The target is a PF09148 domain protein from Lachnospiraceae: MNLKIINICTFGYDRFVDAEMEDKNKIIVHFTEYDEYIDNDKKSELKFVGSIIKGKIRIDLVTGSYVKNGELMFEQPHRHSSHIRATVEVKRIVDEFSLYAKTNICDEEILVEFESNVKYGINDRIYVVGSLEFDIISSIKE

The starting minibinder is: MKMQIKRFVKRFLKYVGMDEMEKEVYEELVDSLVKIIMIIAKEDDPEKIEEYLEKVKAVLKKYGVDDENADKFAKIVKSFVKRLRAQ

Predicted complex (target, then binder):
Amino acid sequence: MNLKIINICTFGYDRFVDAEMEDKNKIIVHFTEYDEYIDNDKKSELKFVGSIIKGKIRIDLVTGSYVKNGELMFEQPHRHSSHIRATVEVKRIVDEFSLYAKTNICDEEILVEFESNVKYGINDRIYVVGSLEFDIISSIKE
Amino acid sequence: MKMQIKRFVKRFLKYVGMDEMEKEVYEELVDSLVKIIMIIAKEDDPEKIEEYLEKVKAVLKKYGVDDENADKFAKIVKSFVKRLRAQ
């Protein structure tokens, strides 16, 4: 997926990006910029407001989850934070601690990675609390 | 926690090109790093955290990672642990 950077916060190698998806819906993602360390208010030379980044989202650092019947939804209640709460639908089991889910975030199935082993079944609706992460494939200038 | 740390370690090893070594050597490296980082994740004493971060760097250098990337990883580990604890 392509994300347009609307706002970016930098802490060392960490990036927290307010991003616009192609459908104009907004999300906040975290990624690690291995090639640029910023410990002040300097702007990134690699990725900045207006940049388009290409990659995949996943939900990681999941500390809480349970079966919850209901509509697909997500919320990111904290400003400039990748924290996410979502109701998702399990579509494919990868292993004891990861699965792909249908979400209301985008059309693509999203990888969900859990802290502990889980036993959800295909088509279960589950509520998850974690971090919305972005795995960058490439960066495209604005 | 252990699987999250393991995935985190593997993402960095892929970035530095260390994921193409022999399977047994790679798993030994991963397991060594995961063990130390799990200790760091539970440690509250800043001086002990820095001591364990030096051990992380030493393990990386033992397997051929240069000083710059070892130092980078130590900073990224420190940040990652903070994010783990904040969840």
């Amino acid at each position: 997926m392509n994300l347009k950077i609307i706002n970016i916060c930098t802490f060392g190698y960490d990036r927290f990006v307010d991003a616009e998806m192609e459908d104009k819906n907004k999300i906040i993602v975290h990624f690690t910029e291995y090639d640029e360390y910023i410990d002040n208010d300097k702007k990134s030379e690699l990725k900045f407001v207006g940049s388009i980044i290409k990659g995949k989202i996943r939900i990681d650092l999941v500390t809480g989850s349970y079966v919850k019947n209901g509509e697909l939804m997500f919320e990111q209640p904290h400003r400039h934070s990748s924290h996410i709460r979502a109701t998702v639908e399990v579509k494919r089991i990868v292993d004891e601690f990861s699965l792909y889910a249908k979400t209301n975030i985008c059309d693509e199935e999203i990888l969900v990675e859990f802290e502990s082993n889980v036993k959800y079944g295909i088509n279960d609706r589950i509520y998850v609390v974690g971090s919305l992460e972005f795995d960058i494939i490439s960066s495209i200038k604005e | 926690m252990k699987m999250q740390i393991k995935r985190f370690v593997k993402r960095f090893l892929k970035y530095v090109g260390m994921d193409e070594m022999e399977k047994e050597v790679y798993e030994e490296l991963v397991d060594s790093l995961v063990k130390i980082i799990m200790i760091i994740a539970k440690e509250d004493d800043p001086e002990k955290i820095e001591e364990y971060l030096e051990k992380v760097k030493a393990v990386l250098k033992k397997y051929g990672v240069d000083d710059e990337n070892a130092d980078k990883f130590a900073k990224i580990v420190k940040s990652f642990v903070k994010r783990l604890r904040a969840q």

All structures and binding effects described here are computed rather than measured.

The first design, R7Q, is predicted to bind the target worse. The binder's R7, on helix 1, forms a salt bridge with target E113 and a hydrogen bond to the backbone of target F97. Glutamine keeps neither and only grazes E113, which probably explains the loss.

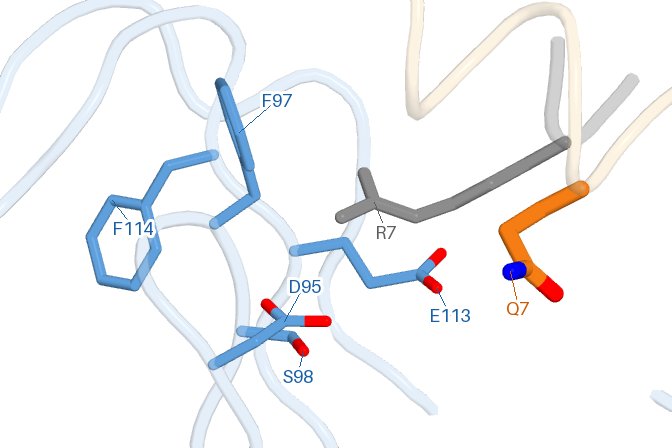
R7Q near target F97 and E113, with the old side chain gray, the new one orange and target residues blue. Throughout, dashed lines are the polar contacts of just the one model drawn; the text counts only contacts that most of the models share.

The R7V variant's modelled grip is far looser than the starting design's. It finds no reliable placement on the target, so its contacts can't be read. A short, nonpolar valine presumably has nothing to offer the carboxylate of target E113.

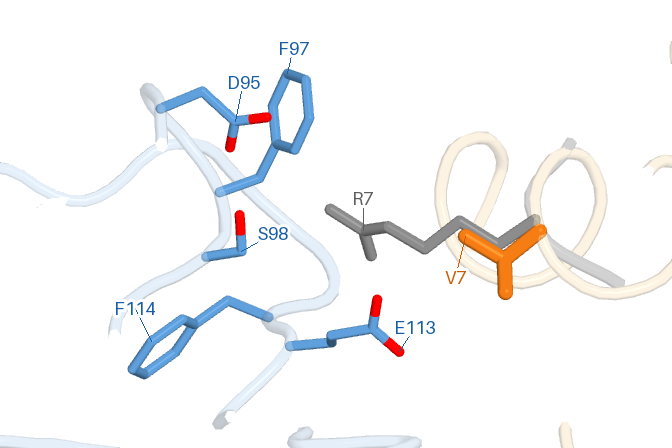
R7V laid onto the parent's pose, near target F97 and E113.

Once M3R/K42N is introduced, the design becomes a weaker predicted binder. The new R3 still lies against target F97 and adds a salt bridge to target D95, while position 42, on helix 2, makes no lasting contact either way. Elsewhere, binder I76 picks up target T32, but binder R11 and R83 lose target R58 and S131, respectively. Neither swap can be blamed separately here.

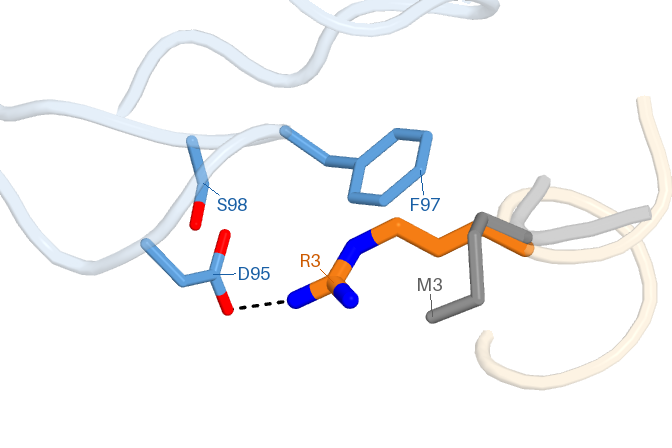
M3R beside target D95, F97 and S98.

According to the prediction, K72M/Q87G binds worse than the parent, still the starting design. On helix 4, methionine keeps the lysine's packing against target Y13 and Y34, but cannot donate its hydrogen bond to the Y34 backbone. At the binder's C-terminus, glycine gives up target L61 and hardly reaches T63. Either loss could matter.

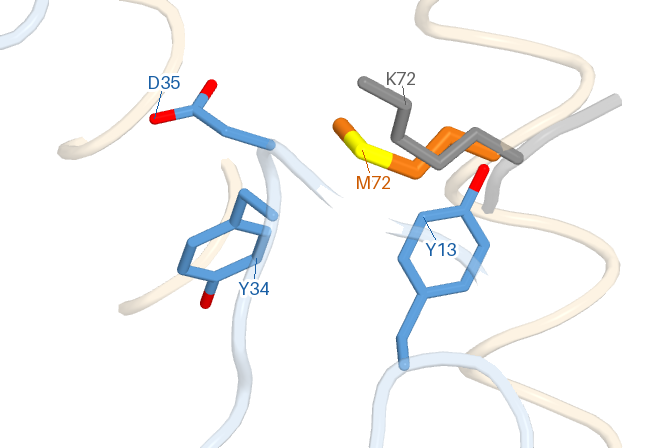
K72M beside target Y13, Y34 and D35.

In the model, Q4R renders the binder much less sticky toward the target. Like the glutamine, this helix 1 arginine rests on target L61 and E115, and it even adds a salt bridge to E115. Perhaps a long, charged side chain fits poorly beside the leucine and disturbs its neighbours, since binder R11 slips off target R58 and binder Q87 off target T63.

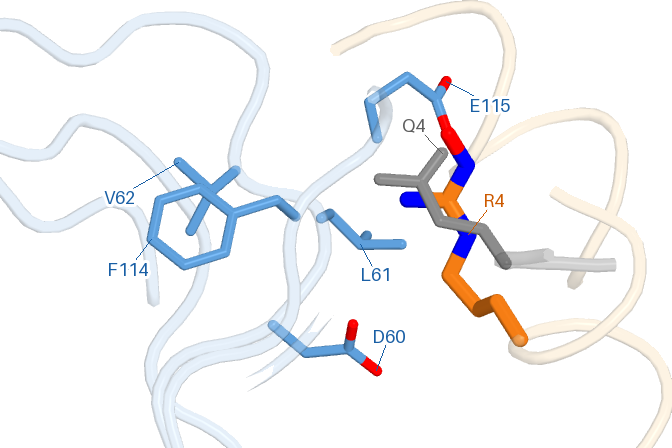
Q4R among target L61, F114 and E115.

Once Q4L is made, the binder is expected to grip more tightly than the parent does. Leucine keeps target L61 and E115 and extends the packing to E113 and F114, suggesting that this spot suits a moderately sized hydrophobe. Binder M1 also settles against target E115 and binder Q87 against target G130, although binder R83 loses its hydrogen bond to target S131. Q4L becomes the parent.

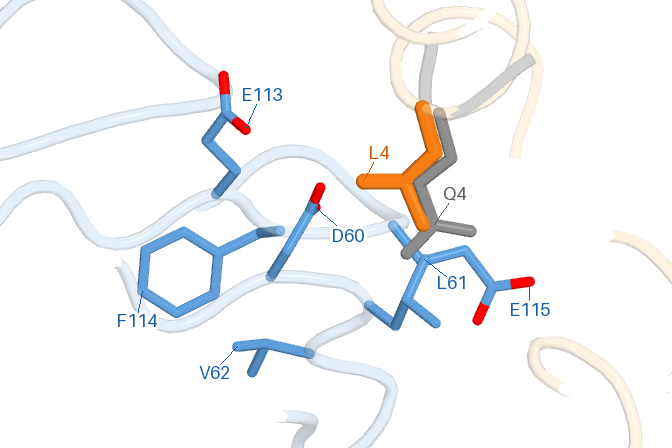
Q4L among target L61, E113, F114 and E115.

With R83S, the computed result is far worse binding. The parent's R83, on helix 4, lies against target F16 and H30, hydrogen-bonds to H30 and pairs with target E133. Serine is uncharged and probably too short to do those jobs, though the variant's placement is too uncertain to inspect.

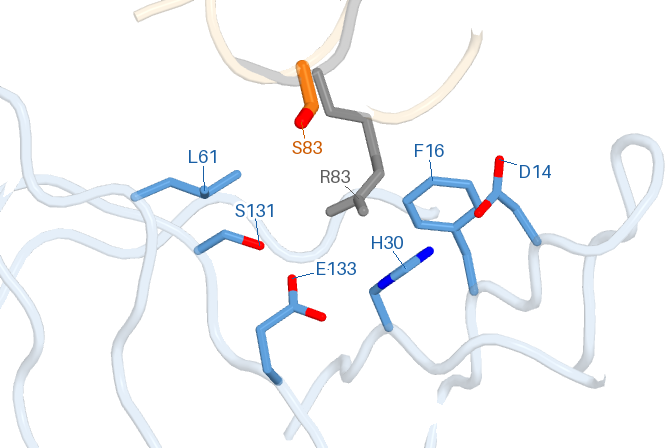
R83S laid onto the parent's pose, near target F16, H30 and E133.

The M1R/F80G variant's predicted grip is looser than the parent's. At the N-terminus, arginine preserves both the packing and the backbone-to-backbone hydrogen bond with target E115. On helix 4, glycine removes the ring that covered target L61, and it is a poor helix former too. That makes F80G the likelier cause, though it isn't tested alone.

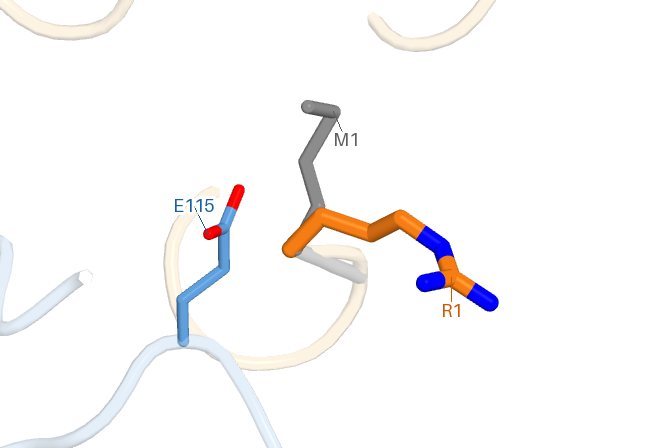
M1R beside target E115.

Once M1K/R83E goes in, the design becomes a far weaker binder in the calculation, with no trustworthy docking arrangement. Glutamate would put a negative charge where binder R83 paired with target E133, so repulsion is plausible. Whether lysine keeps the binder's N-terminal hold on target E115 is unknown.

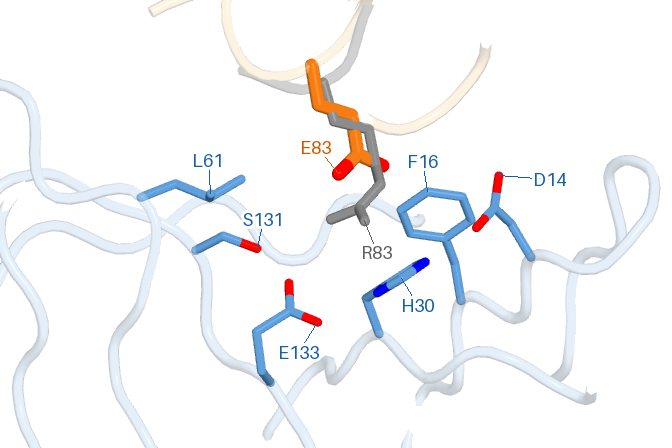
R83E laid onto the parent's pose, near target F16, H30 and E133.

By the prediction, M3R on its own binds worse than the parent. Both methionine and arginine lean from helix 1 onto target F97, and this time no salt bridge forms. The contacts don't explain the drop, though the aromatic ring may prefer a nonpolar partner.

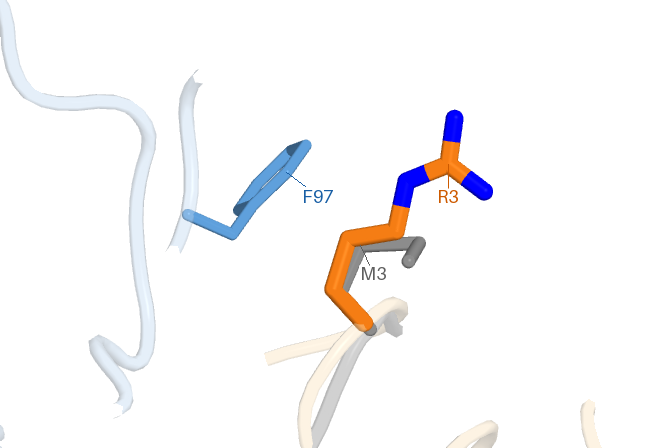
M3R beside target F97.

In the model, Q87L leaves the binder about as sticky as before. Leucine retains target L61 and T63 but lets go of G130. Elsewhere, binder R7 gains a salt bridge to target D60 and binder R83 regains target S131, while binder L4 loses target F114. These and other shifts may cancel out, and the parent keeps Q87.

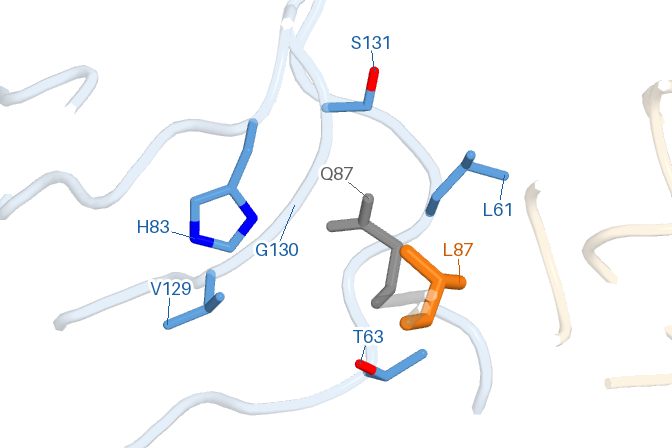
Q87L near target L61, T63 and G130.

Once K14R is made, the binder is expected to grip about as tightly as the parent does. Neither side chain at this helix 1 position holds steadily onto the target, and the charge is unchanged. Binder R83 picks up target L61 without evident benefit, and the swap isn't kept.

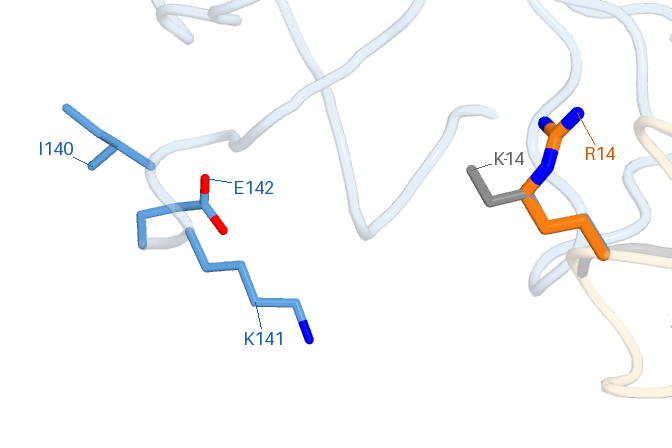
K14R with target I140, K141 and E142.

As for F12Y, it is predicted to bind worse. Either ring reaches from helix 1 to target Y34, so the contacts offer no explanation. The added hydroxyl might be shielded from water without finding a partner.

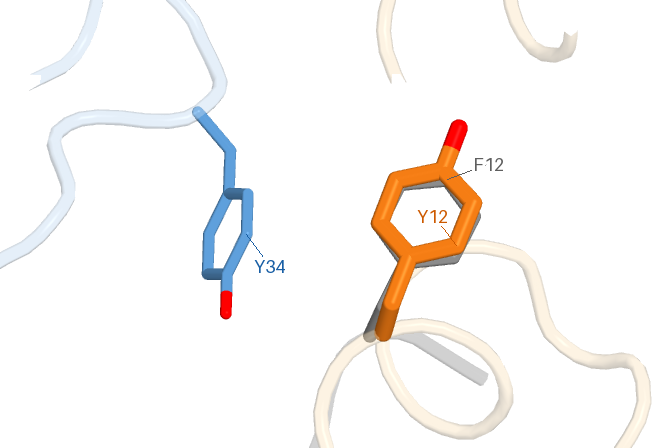
F12Y beside target Y34.

The R83V/L84V variant's computed grip is far looser than before. V83 merely brushes target L61, giving up the arginine's contacts with target F16, H30 and E133, and V84 loses the leucine's faint touch on target L61 and T63. Binder F80 and Q87 also come off L61. Given R83S, losing the arginine is probably the main cost.

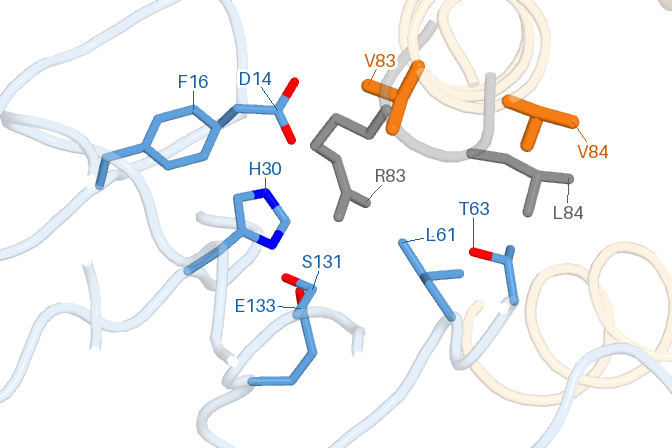
R83V/L84V near target H30, L61, T63 and E133.

Once M1P/K10E is introduced, the design becomes a tighter predicted binder. Proline stays against target E115 but loses the backbone hydrogen bond, and position 10, on helix 1, has no stable contact before or after. The contacts don't account for the gain, and neither swap can take the credit alone. Both join Q4L in the parent.

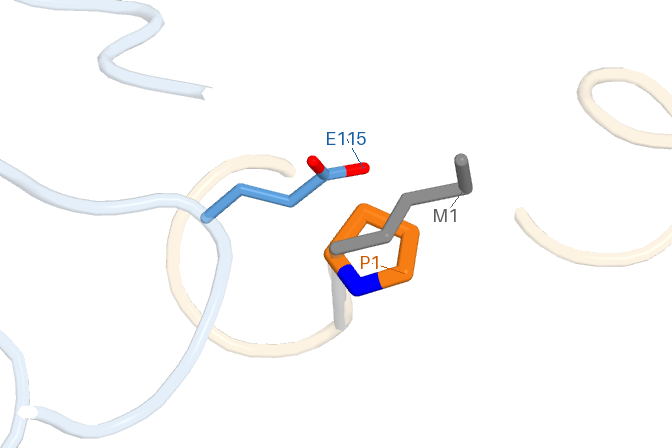
M1P beside target E115.

According to the prediction, K72I/K75R binds worse than this new parent. R75 lies against target Y13 and Y37 just as the lysine did. I72 keeps Y13 but loses both the packing and the backbone hydrogen bond with target Y34, which makes it the more likely culprit.

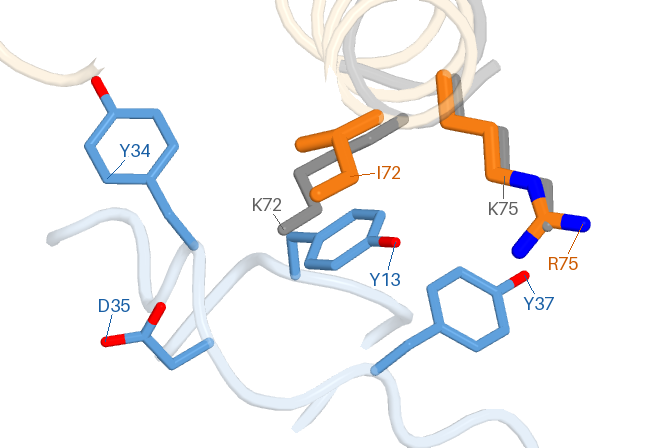
K72I/K75R near target Y13, Y34 and Y37.

In the model, R7N renders the binder stickier toward the target. In this parent, R7 forms salt bridges with target D95 and E113. Asparagine trades them for a hydrogen bond to E113 while staying packed against it. Its shorter reach may position the amide better than glutamine's did, although R7Q was made in a different parent. R7N is carried forward.

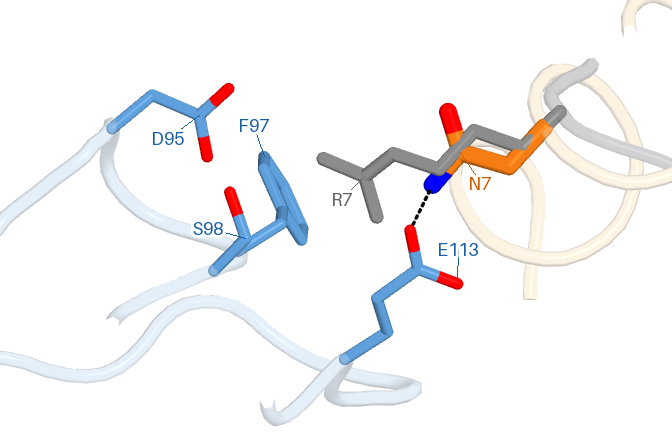
R7N near target D95, F97 and E113.

Once K72W is made, the binder is expected to grip far more loosely than the parent does, and no dependable bound structure emerges. The bulky indole may not fit where the slender lysine runs along target Y13 and Y34 to reach the Y34 backbone.

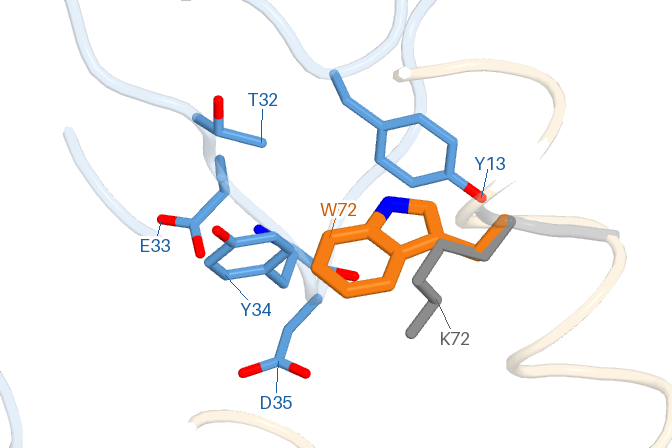
K72W laid onto the parent's pose, near target Y13 and Y34.

The best design overall is M1P/Q4L/R7N/K10E, which has a confidently modelled interface and is predicted to bind far better than the start: PKMLIKNFVERFLKYVGMDEMEKEVYEELVDSLVKIIMIIAKEDDPEKIEEYLEKVKAVLKKYGVDDENADKFAKIVKSFVKRLRAQ

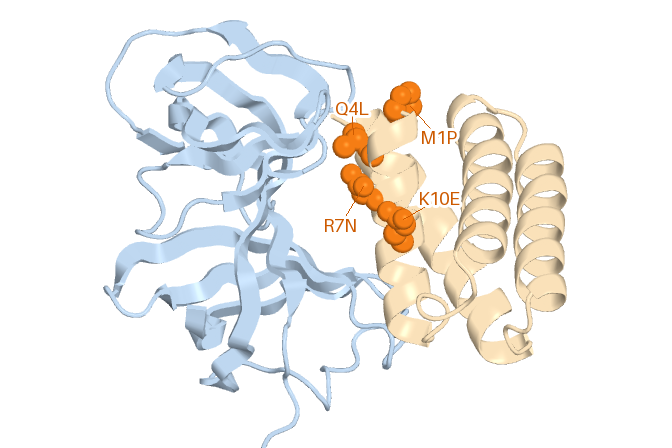
The final complex, with the target pale blue, the binder pale orange and side chains that differ from the start as orange spheres.

The predictions favor a binder that meets this target with helices 1 and 4. On helix 1, they favor leucine at position 4, against target L61 and F114, and asparagine at 7, hydrogen-bonded to target E113. Methionine at 3 and phenylalanine at 12 suit target F97 and Y34, respectively. Binder R11 pairs with target D60 and E113, and binder Y15 hydrogen-bonds to target D35, but neither is varied. The binder's P1 and E10 are supported only as a pair.

On helix 4, the predictions favor arginine at 83 for target H30 and E133, lysine at 72 for target Y13 and Y34, and probably a large hydrophobe at 80 over target L61. Every design that replaces binder R83 or K72 fares worse. The models also argue against arginine at 3 or 4, valine or glutamine at 7, and tyrosine at 12. Although this face of the target is rich in acidic residues, an extra salt bridge is no guarantee of better predicted binding, and the fit of each side chain seems to count as much as its charge.